# An antibody Fv against pilus assembly protein PilZ

An arginine on a strand of the target, pilus assembly protein PilZ, faces the heavy chain of an antibody Fv and forms salt bridges with its aspartates. The Fv is varied here in successive trials, each compared with the best design so far, called the parent sequence. All structures and effects on binding are computed predictions rather than measurements.

Target sequence: MVDNDRRVHSRTALSAKVKVVHEQFGEFVFSTRDISDGGVFIVLNDEPFAPQLGDKVTVQVQGLPVPAPTLDMVVVRQTNDGFGLQFDQNDE

Starting Fv: VH: QVQLQESGPGLVEPSGTLSLTCAVSGGSVSSNYAWTWVRQTPGTGLEWIGEIDNLEFTDYNPSLKSRVTISVDKSKNQFSLKLSSVIAADTAAYYCARLDQRKAKIDYWGQGTLVTVSS VL: DIQMTQSPSSLSASVGDRVSITCRASQNVNKNLNWYQQKPGKAPKLLINAASKLQSGVPSRVSGSGSGTDFTLTISSLQSEDFATYYCQQIYILPITFGQGTKVEIK

Numbering is sequential along each chain, not by an antibody scheme. Binder residues are labelled heavy or light, and unlabelled residues belong to PilZ. At the start, CDR-H2 meets that arginine, Arg77, along with Arg11 and Gln86. CDR-H1 reaches Gln89, CDR-H3 lies against Leu53, Val74 and Val76, and the light chain covers the Ala50 to Leu53 loop, Gln78 and Thr79.

## CDR-L1 and the Ala50 to Leu53 loop

The first trial combines light K31V and light N32Y. Light Lys31 grazes Gln52, and light Asn32 hydrogen bonds to the backbone of Leu53. Think of the pair as a large downgrade to predicted binding. The variant cannot be placed reliably on the target, so its contacts offer no explanation and neither substitution can be singled out. The starting Fv remains the parent sequence.

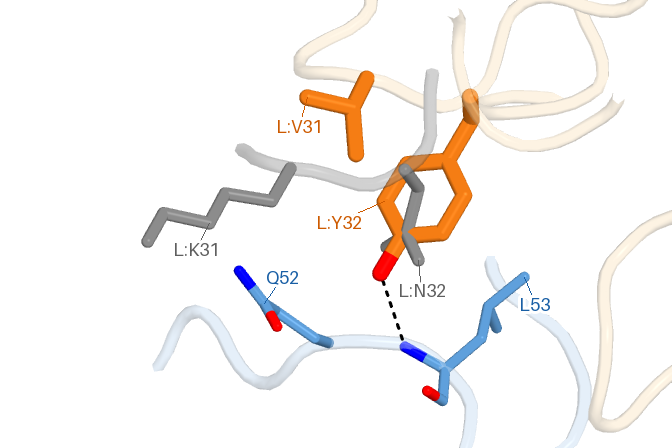
Light K31V and light N32Y near Gln52 and Leu53, with old side chains in gray, new ones in orange and target residues in blue. These views use one predicted model apiece and draw its polar contacts as dashes; some don't hold up in repeat predictions, and the text doesn't count them.

Light N30Y replaces an asparagine that hydrogen bonds to the Ala50 backbone and rests against Gln52. Predicted affinity after this substitution stands above that of the parent sequence, and it is carried forward. The tyrosine gives up the hydrogen bond and lies against both Ala50 and Gln52. New hydrogen bonds join light Asn32 to Gln52 and heavy Gln101 to the Val76 backbone. A broad ring probably covers this loop better than a small amide does.

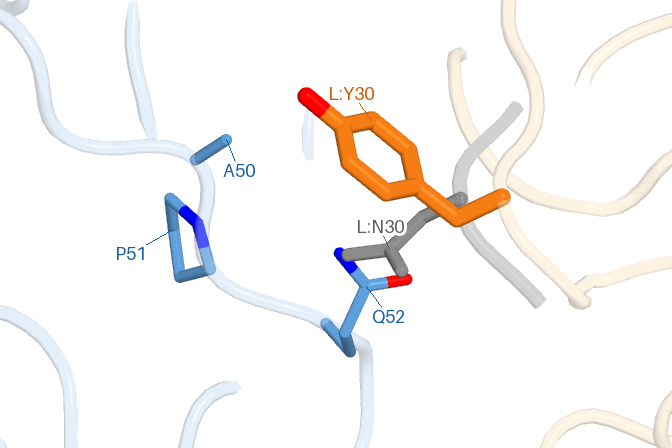
Light N30Y beside Ala50, Pro51 and Gln52.

## CDR-H2 and CDR-L3 around Arg77 and Gln78

Heavy E56Q removes the charge from a CDR-H2 glutamate that only brushes His9. With this substitution, the binder is predicted to be about on par with the parent sequence, which is retained. The glutamine finds no lasting partner, while the light chain gains contacts with Leu53 and Gln78 and loses others with Gln52. The charge at this peripheral position appears to matter little.

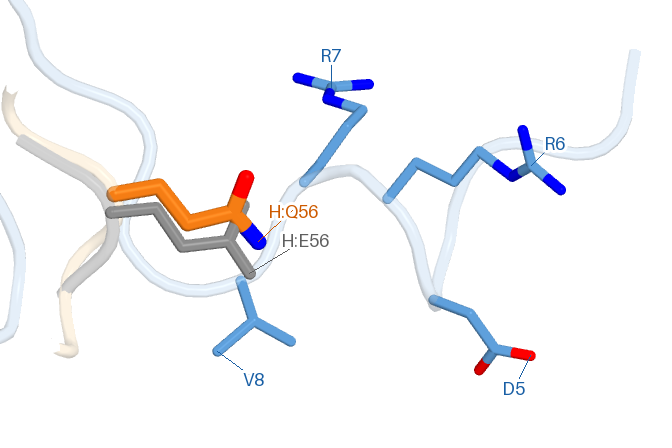
Heavy E56Q with Asp5, Arg6, Arg7 and Val8.

Light Y92R changes a CDR-L3 tyrosine that leans on Gln78. If it is engineered into this binder, the target is expected to find a looser partner, so the tyrosine stays. The arginine hydrogen bonds to the Pro51 backbone instead of covering Gln78, and the bonds from heavy Gln101 to Val76 and light Asn32 to Gln52 disappear. The new polar contact seems a poor exchange for the ring's packing.

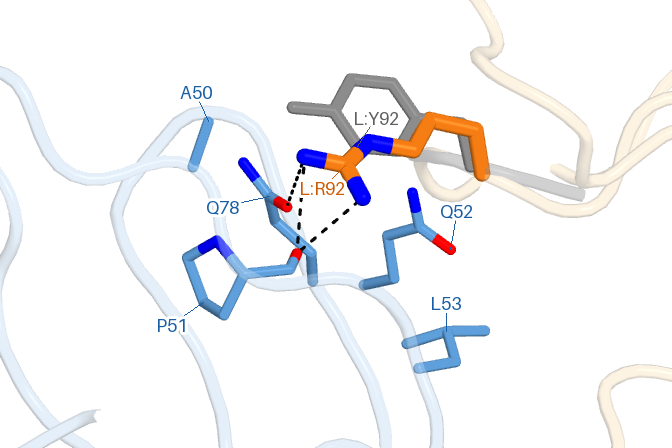
Light Y92R with Pro51, Gln52, Leu53 and Gln78.

Heavy D59E lengthens a CDR-H2 aspartate that forms a salt bridge with Arg77. Think of it as neutral for predicted binding, with the parent sequence unchanged. The glutamate still lies against Arg77 but no longer makes the salt bridge, and heavy Arg102 loses contact with Val76. This particular charge pair may therefore contribute only modestly.

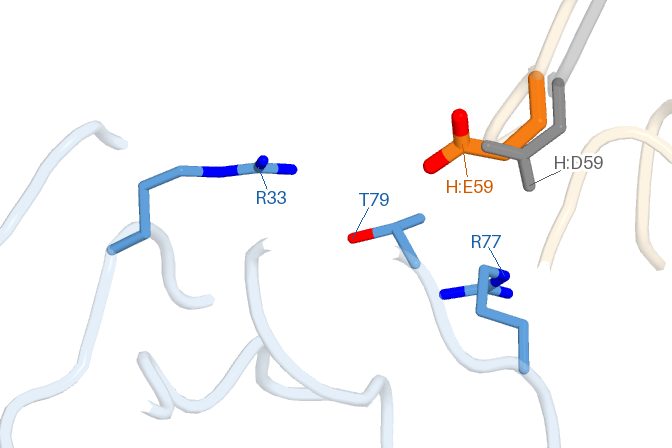
Heavy D59E near Arg33, Arg77 and Thr79.

Heavy F57G and light Y92N are tried together. Heavy Phe57 sits against Arg11, Ser36 and Arg77, and light Tyr92 against Gln78. Modelled affinity after the pair stands far below that of the parent sequence, and neither is kept. The glycine only skims Arg11, the asparagine scarcely reaches Leu53 and Gln78, and heavy Asp53, Asn54 and Leu55 all lose contacts with Gln86. Removing aromatic surface from both chains is a plausible cause, although the trial does not separate their shares.

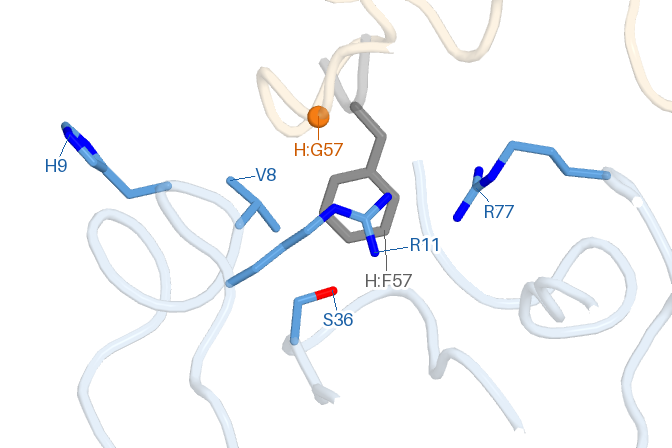
Heavy F57G with His9, Arg11, Ser36 and Arg77.

Light Y92I puts a branched aliphatic side chain in place of the tyrosine resting on Gln78. The prediction for this substitution: likely a poorer binder than the parent sequence, which stands. Isoleucine makes only glancing contact with Pro51, Gln52 and Gln78. Hydrophobicity alone seems insufficient here, and the reach and flat face of the ring may be what count.

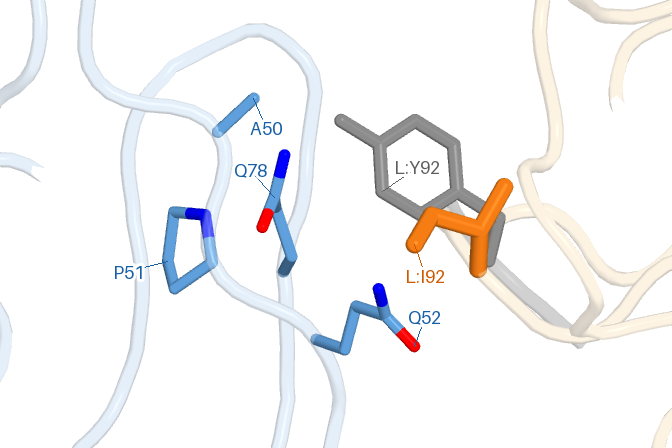
Light Y92I near Ala50, Pro51, Gln52 and Gln78.

Heavy D53Y replaces the CDR-H2 aspartate that both pairs with Arg77 and hydrogen bonds to Gln86. With it built in, PilZ is predicted to find the Fv a far looser partner, and it is dropped. The tyrosine touches Arg77 but makes neither polar interaction. Heavy Asn54 also loses Gln86, and heavy Leu55 leaves Gly38 and Gln86. A bulky side chain here probably unsettles the neighbouring stretch of the loop.

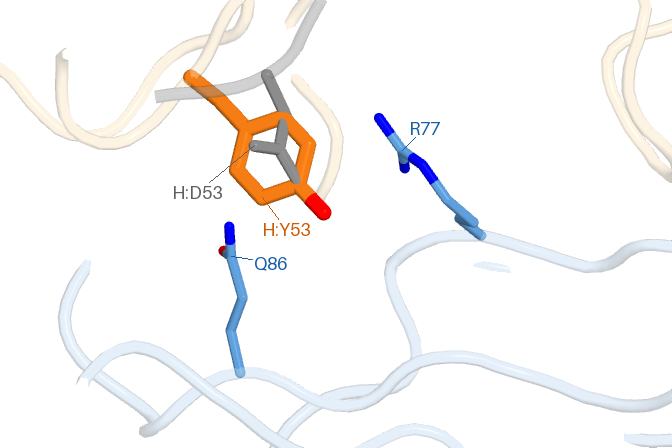
Heavy D53Y beside Arg77 and Gln86.

Heavy F57W enlarges the ring that contacts Arg11, Ser36 and Arg77. Think of it as an upgrade to predicted binding, and one that joins the parent sequence. Tryptophan keeps contact with Arg11 and Arg77 and exchanges Ser36 for the strand residues Asp34 and Phe41. The larger indole likely suits this patch because arginine and phenylalanine side chains both interact well with aromatic surfaces.

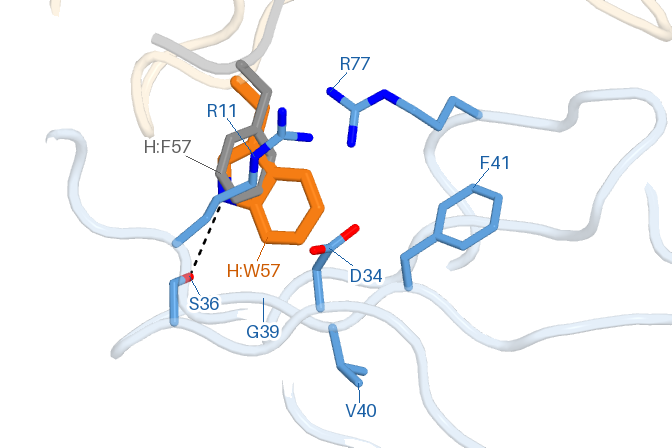
Heavy F57W among Arg11, Asp34, Ser36, Phe41 and Arg77.

## The heavy-chain loops around Val76 and Gln86

Heavy R102Y is paired with light Y30R. In CDR-H3, heavy Arg102 rests on Val76 and hydrogen bonds to Gln86 and the Phe87 backbone, while light Tyr30 lies against Ala50. Computed affinity after these substitutions stands far below that of the parent sequence, so both are discarded. Heavy Tyr102 contacts only Val74. Light Arg30 bonds to the Ala50 backbone and touches Gln52, and light Tyr92 slips off Gln78. The lost CDR-H3 hydrogen bonds may contribute, but so may the missing light-chain ring.

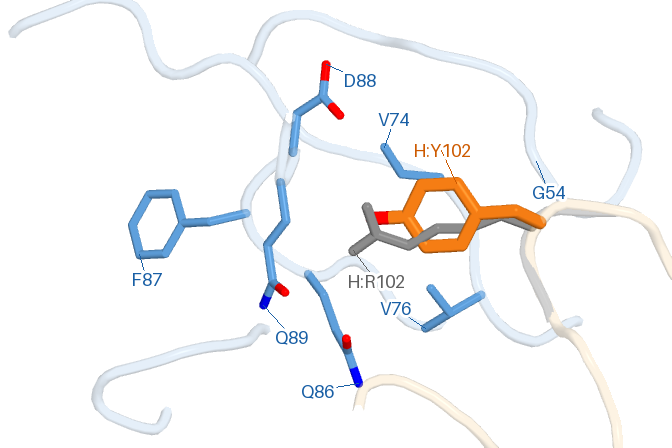
Heavy R102Y with Val74, Val76, Gln86, Phe87 and Asp88.

Heavy Y60F removes the hydroxyl from a CDR-H2 tyrosine with no persistent target contact. The prediction for this substitution: likely on par with the parent sequence, which is kept. Phenylalanine is similarly unengaged, although light Tyr30 loses contact with Ala50. The hydroxyl appears to play little part in the interface.

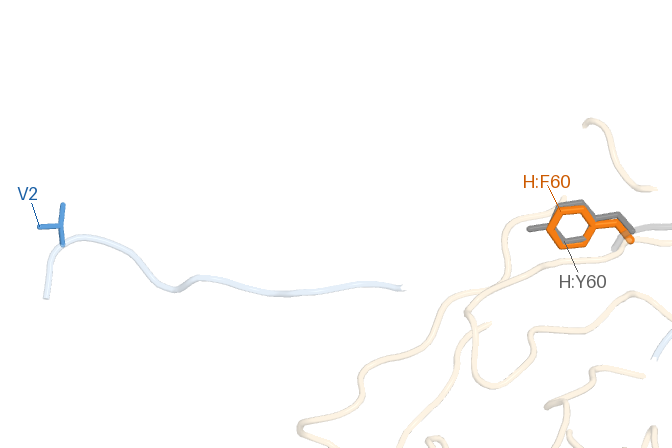
Heavy Y60F with Val2 of the target.

Heavy A104Y places a large ring where a CDR-H3 alanine touches Leu53. If it is engineered in, the target is expected to find a much looser partner, and the alanine is retained. The tyrosine itself contacts Leu53, Gly54 and Val76 and hydrogen bonds to the backbones of Gly54 and Val75. However, heavy Gln101 loses its hold on Val76, and light Tyr30 leaves Ala50. The ring may gain its contacts by displacing others that are worth more.

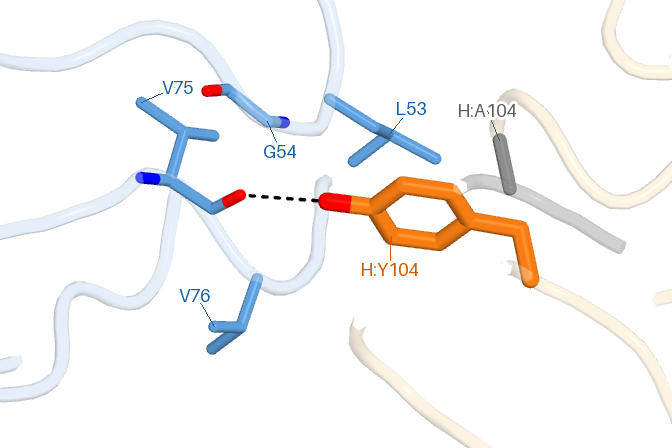
Heavy A104Y near Leu53, Gly54, Val75 and Val76.

Heavy D53E adds a methylene group to the aspartate that engages Arg77 and Gln86. Think of it as a large downgrade to modelled binding, leaving the parent sequence as it is. Glutamate preserves both the salt bridge and the hydrogen bond, yet heavy Asn54 and heavy Leu55 lose the same contacts as they do with tyrosine at this position. Together, these trials suggest that charge is not enough and that the side chain must be short for its neighbours to reach Gly38 and Gln86.

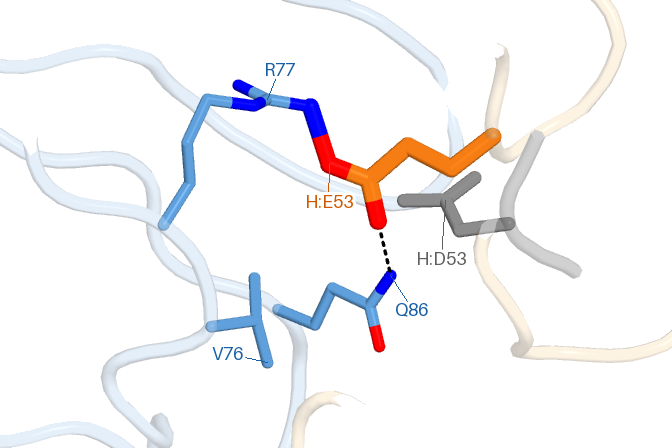
Heavy D53E beside Val76, Arg77 and Gln86.

## CDR-H1, the light-chain loops and the Arg11 patch

Heavy N32R and light I96Y enter together. Heavy Asn32, in CDR-H1, now only grazes Gln86 and Gln89, and light Ile96, in CDR-L3, has no regular partner. Predicted affinity after the pair stands above that of the parent sequence, and both are carried forward. The arginine hydrogen bonds to the backbones of Phe87 and Gln89, lies along Gln89 and Asp91, and engages Asp91 through a salt bridge and a backbone hydrogen bond. The tyrosine lightly brushes Leu53, Val76 and Arg77. A long cation plausibly suits this acidic end of PilZ, but neither substitution is tested alone.

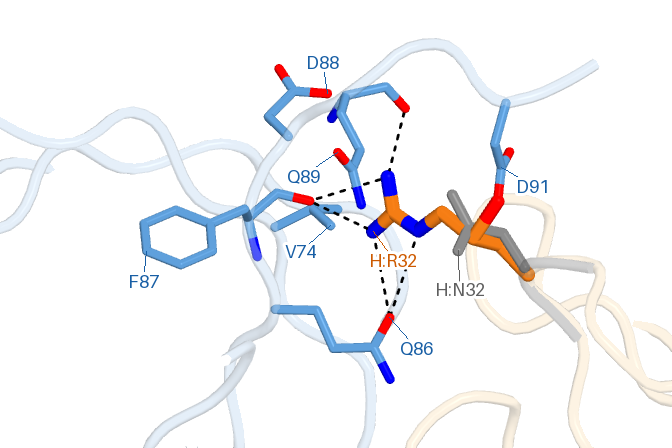
Heavy N32R with Gln86, Phe87, Asp88, Gln89 and Asp91.

Light Y30H and light Y96G replace, respectively, the tyrosine covering Ala50 and Gln52 and the one skimming Leu53, Val76 and Arg77. The prediction for this pair: likely a poorer binder than the parent sequence, so both tyrosines stay. Histidine retains only Gln52, and glycine makes no stable contact. Packing is also lost between light Ile91 and Leu53, light Tyr92 and Gln78, and heavy Asp59 and Arg77. Either tyrosine may help to support the surrounding interface.

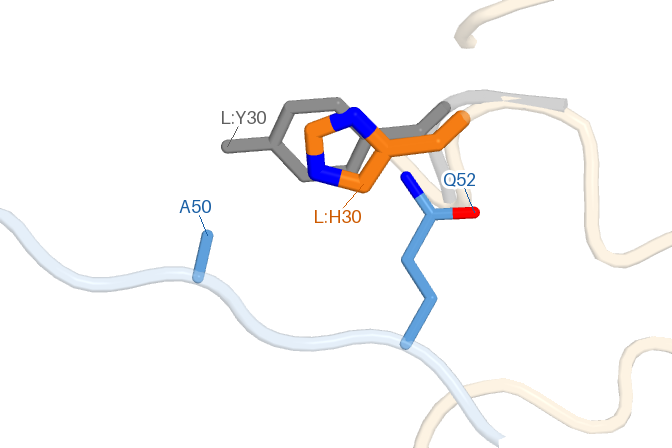
Light Y30H beside Ala50 and Gln52.

Light Y92D changes a tyrosine that now lies against Gln52 and Gln78, with a backbone hydrogen bond to the latter. With it built in, PilZ is predicted to find a looser partner, and it is not kept. Aspartate preserves the backbone bond and bonds to Gln78 through its side chain too, but the packing is gone. As with arginine and isoleucine, the likely cost is the surface that the ring covers.

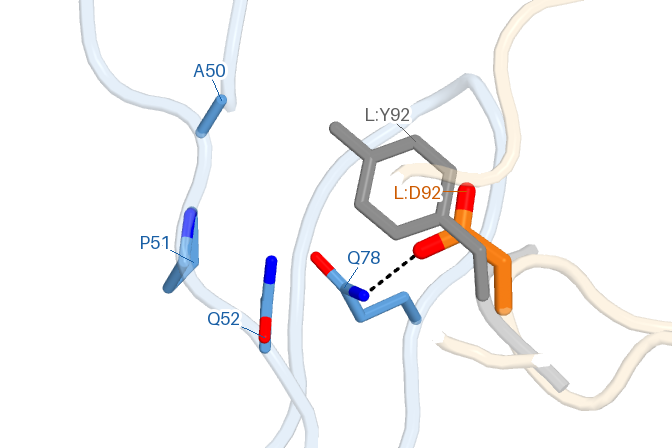
Light Y92D with Ala50, Pro51, Gln52 and Gln78.

Heavy W57G and light Y92G remove the tryptophan contacting Arg11, Asp34, Phe41 and Arg77 and the tyrosine contacting Gln52 and Gln78. Think of the pair as a large downgrade to predicted binding, with neither retained. Heavy Gly57 has no lasting contact, and light Gly92 hardly reaches Gln78. The Fv shifts on the target, heavy Asn54 loses Gln86, and light Tyr30 and light Asn32 lose Gln52. The rings may jointly help to set the Fv's orientation.

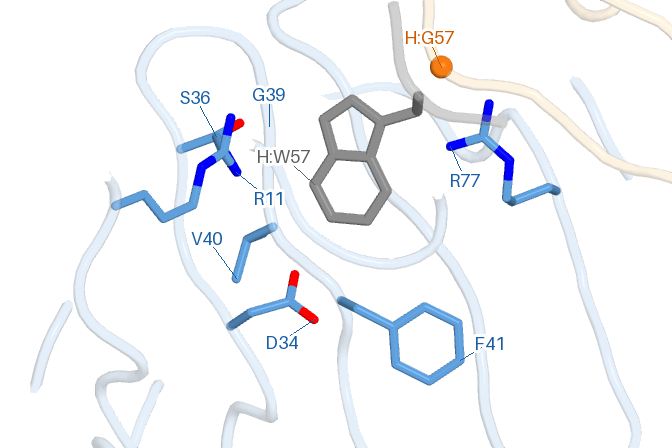
Heavy W57G with Arg11, Asp34, Phe41 and Arg77.

## The whole interface

The best design carries heavy N32R, heavy F57W, light N30Y and light I96Y. It is predicted to bind far better than the starting Fv, and its interface is modelled with confidence.

Final Fv: VH: QVQLQESGPGLVEPSGTLSLTCAVSGGSVSSRYAWTWVRQTPGTGLEWIGEIDNLEWTDYNPSLKSRVTISVDKSKNQFSLKLSSVIAADTAAYYCARLDQRKAKIDYWGQGTLVTVSS VL: DIQMTQSPSSLSASVGDRVSITCRASQNVYKNLNWYQQKPGKAPKLLINAASKLQSGVPSRVSGSGSGTDFTLTISSLQSEDFATYYCQQIYILPYTFGQGTKVEIK

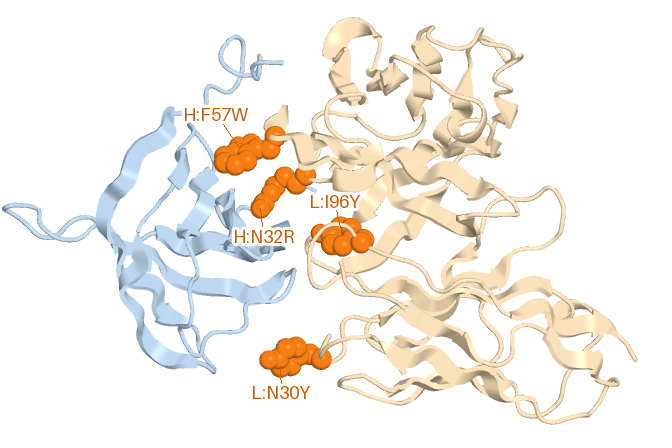
The final complex, with PilZ in pale blue, the Fv in pale orange and side chains that differ from the start as orange spheres.

Against PilZ, the predictions favor a closely fitted polar centre flanked by aromatic rings. The centre is heavy Asp53, a short acid that engages Arg77 and Gln86 while heavy Asn54 and heavy Leu55 stay in contact. The favored rings are tryptophan at heavy 57 for the patch around Arg11 and Phe41, tyrosine at light 30 for Ala50 and Gln52, and tyrosine at light 92 for Gln78. Arginines at heavy 32 and heavy 102 complement Asp91 and Asp88, although their value, like that of light Tyr96, is inferred from paired substitutions only.

Conservative changes at heavy 56, 59 and 60 make little predicted difference. The changes to avoid are a longer or bulkier side chain at heavy 53, a large ring in place of heavy Ala104, removal of the interface aromatics, and the combination of light K31V with light N32Y. The predictions favor side chains that add contact while leaving their neighbours' interactions intact.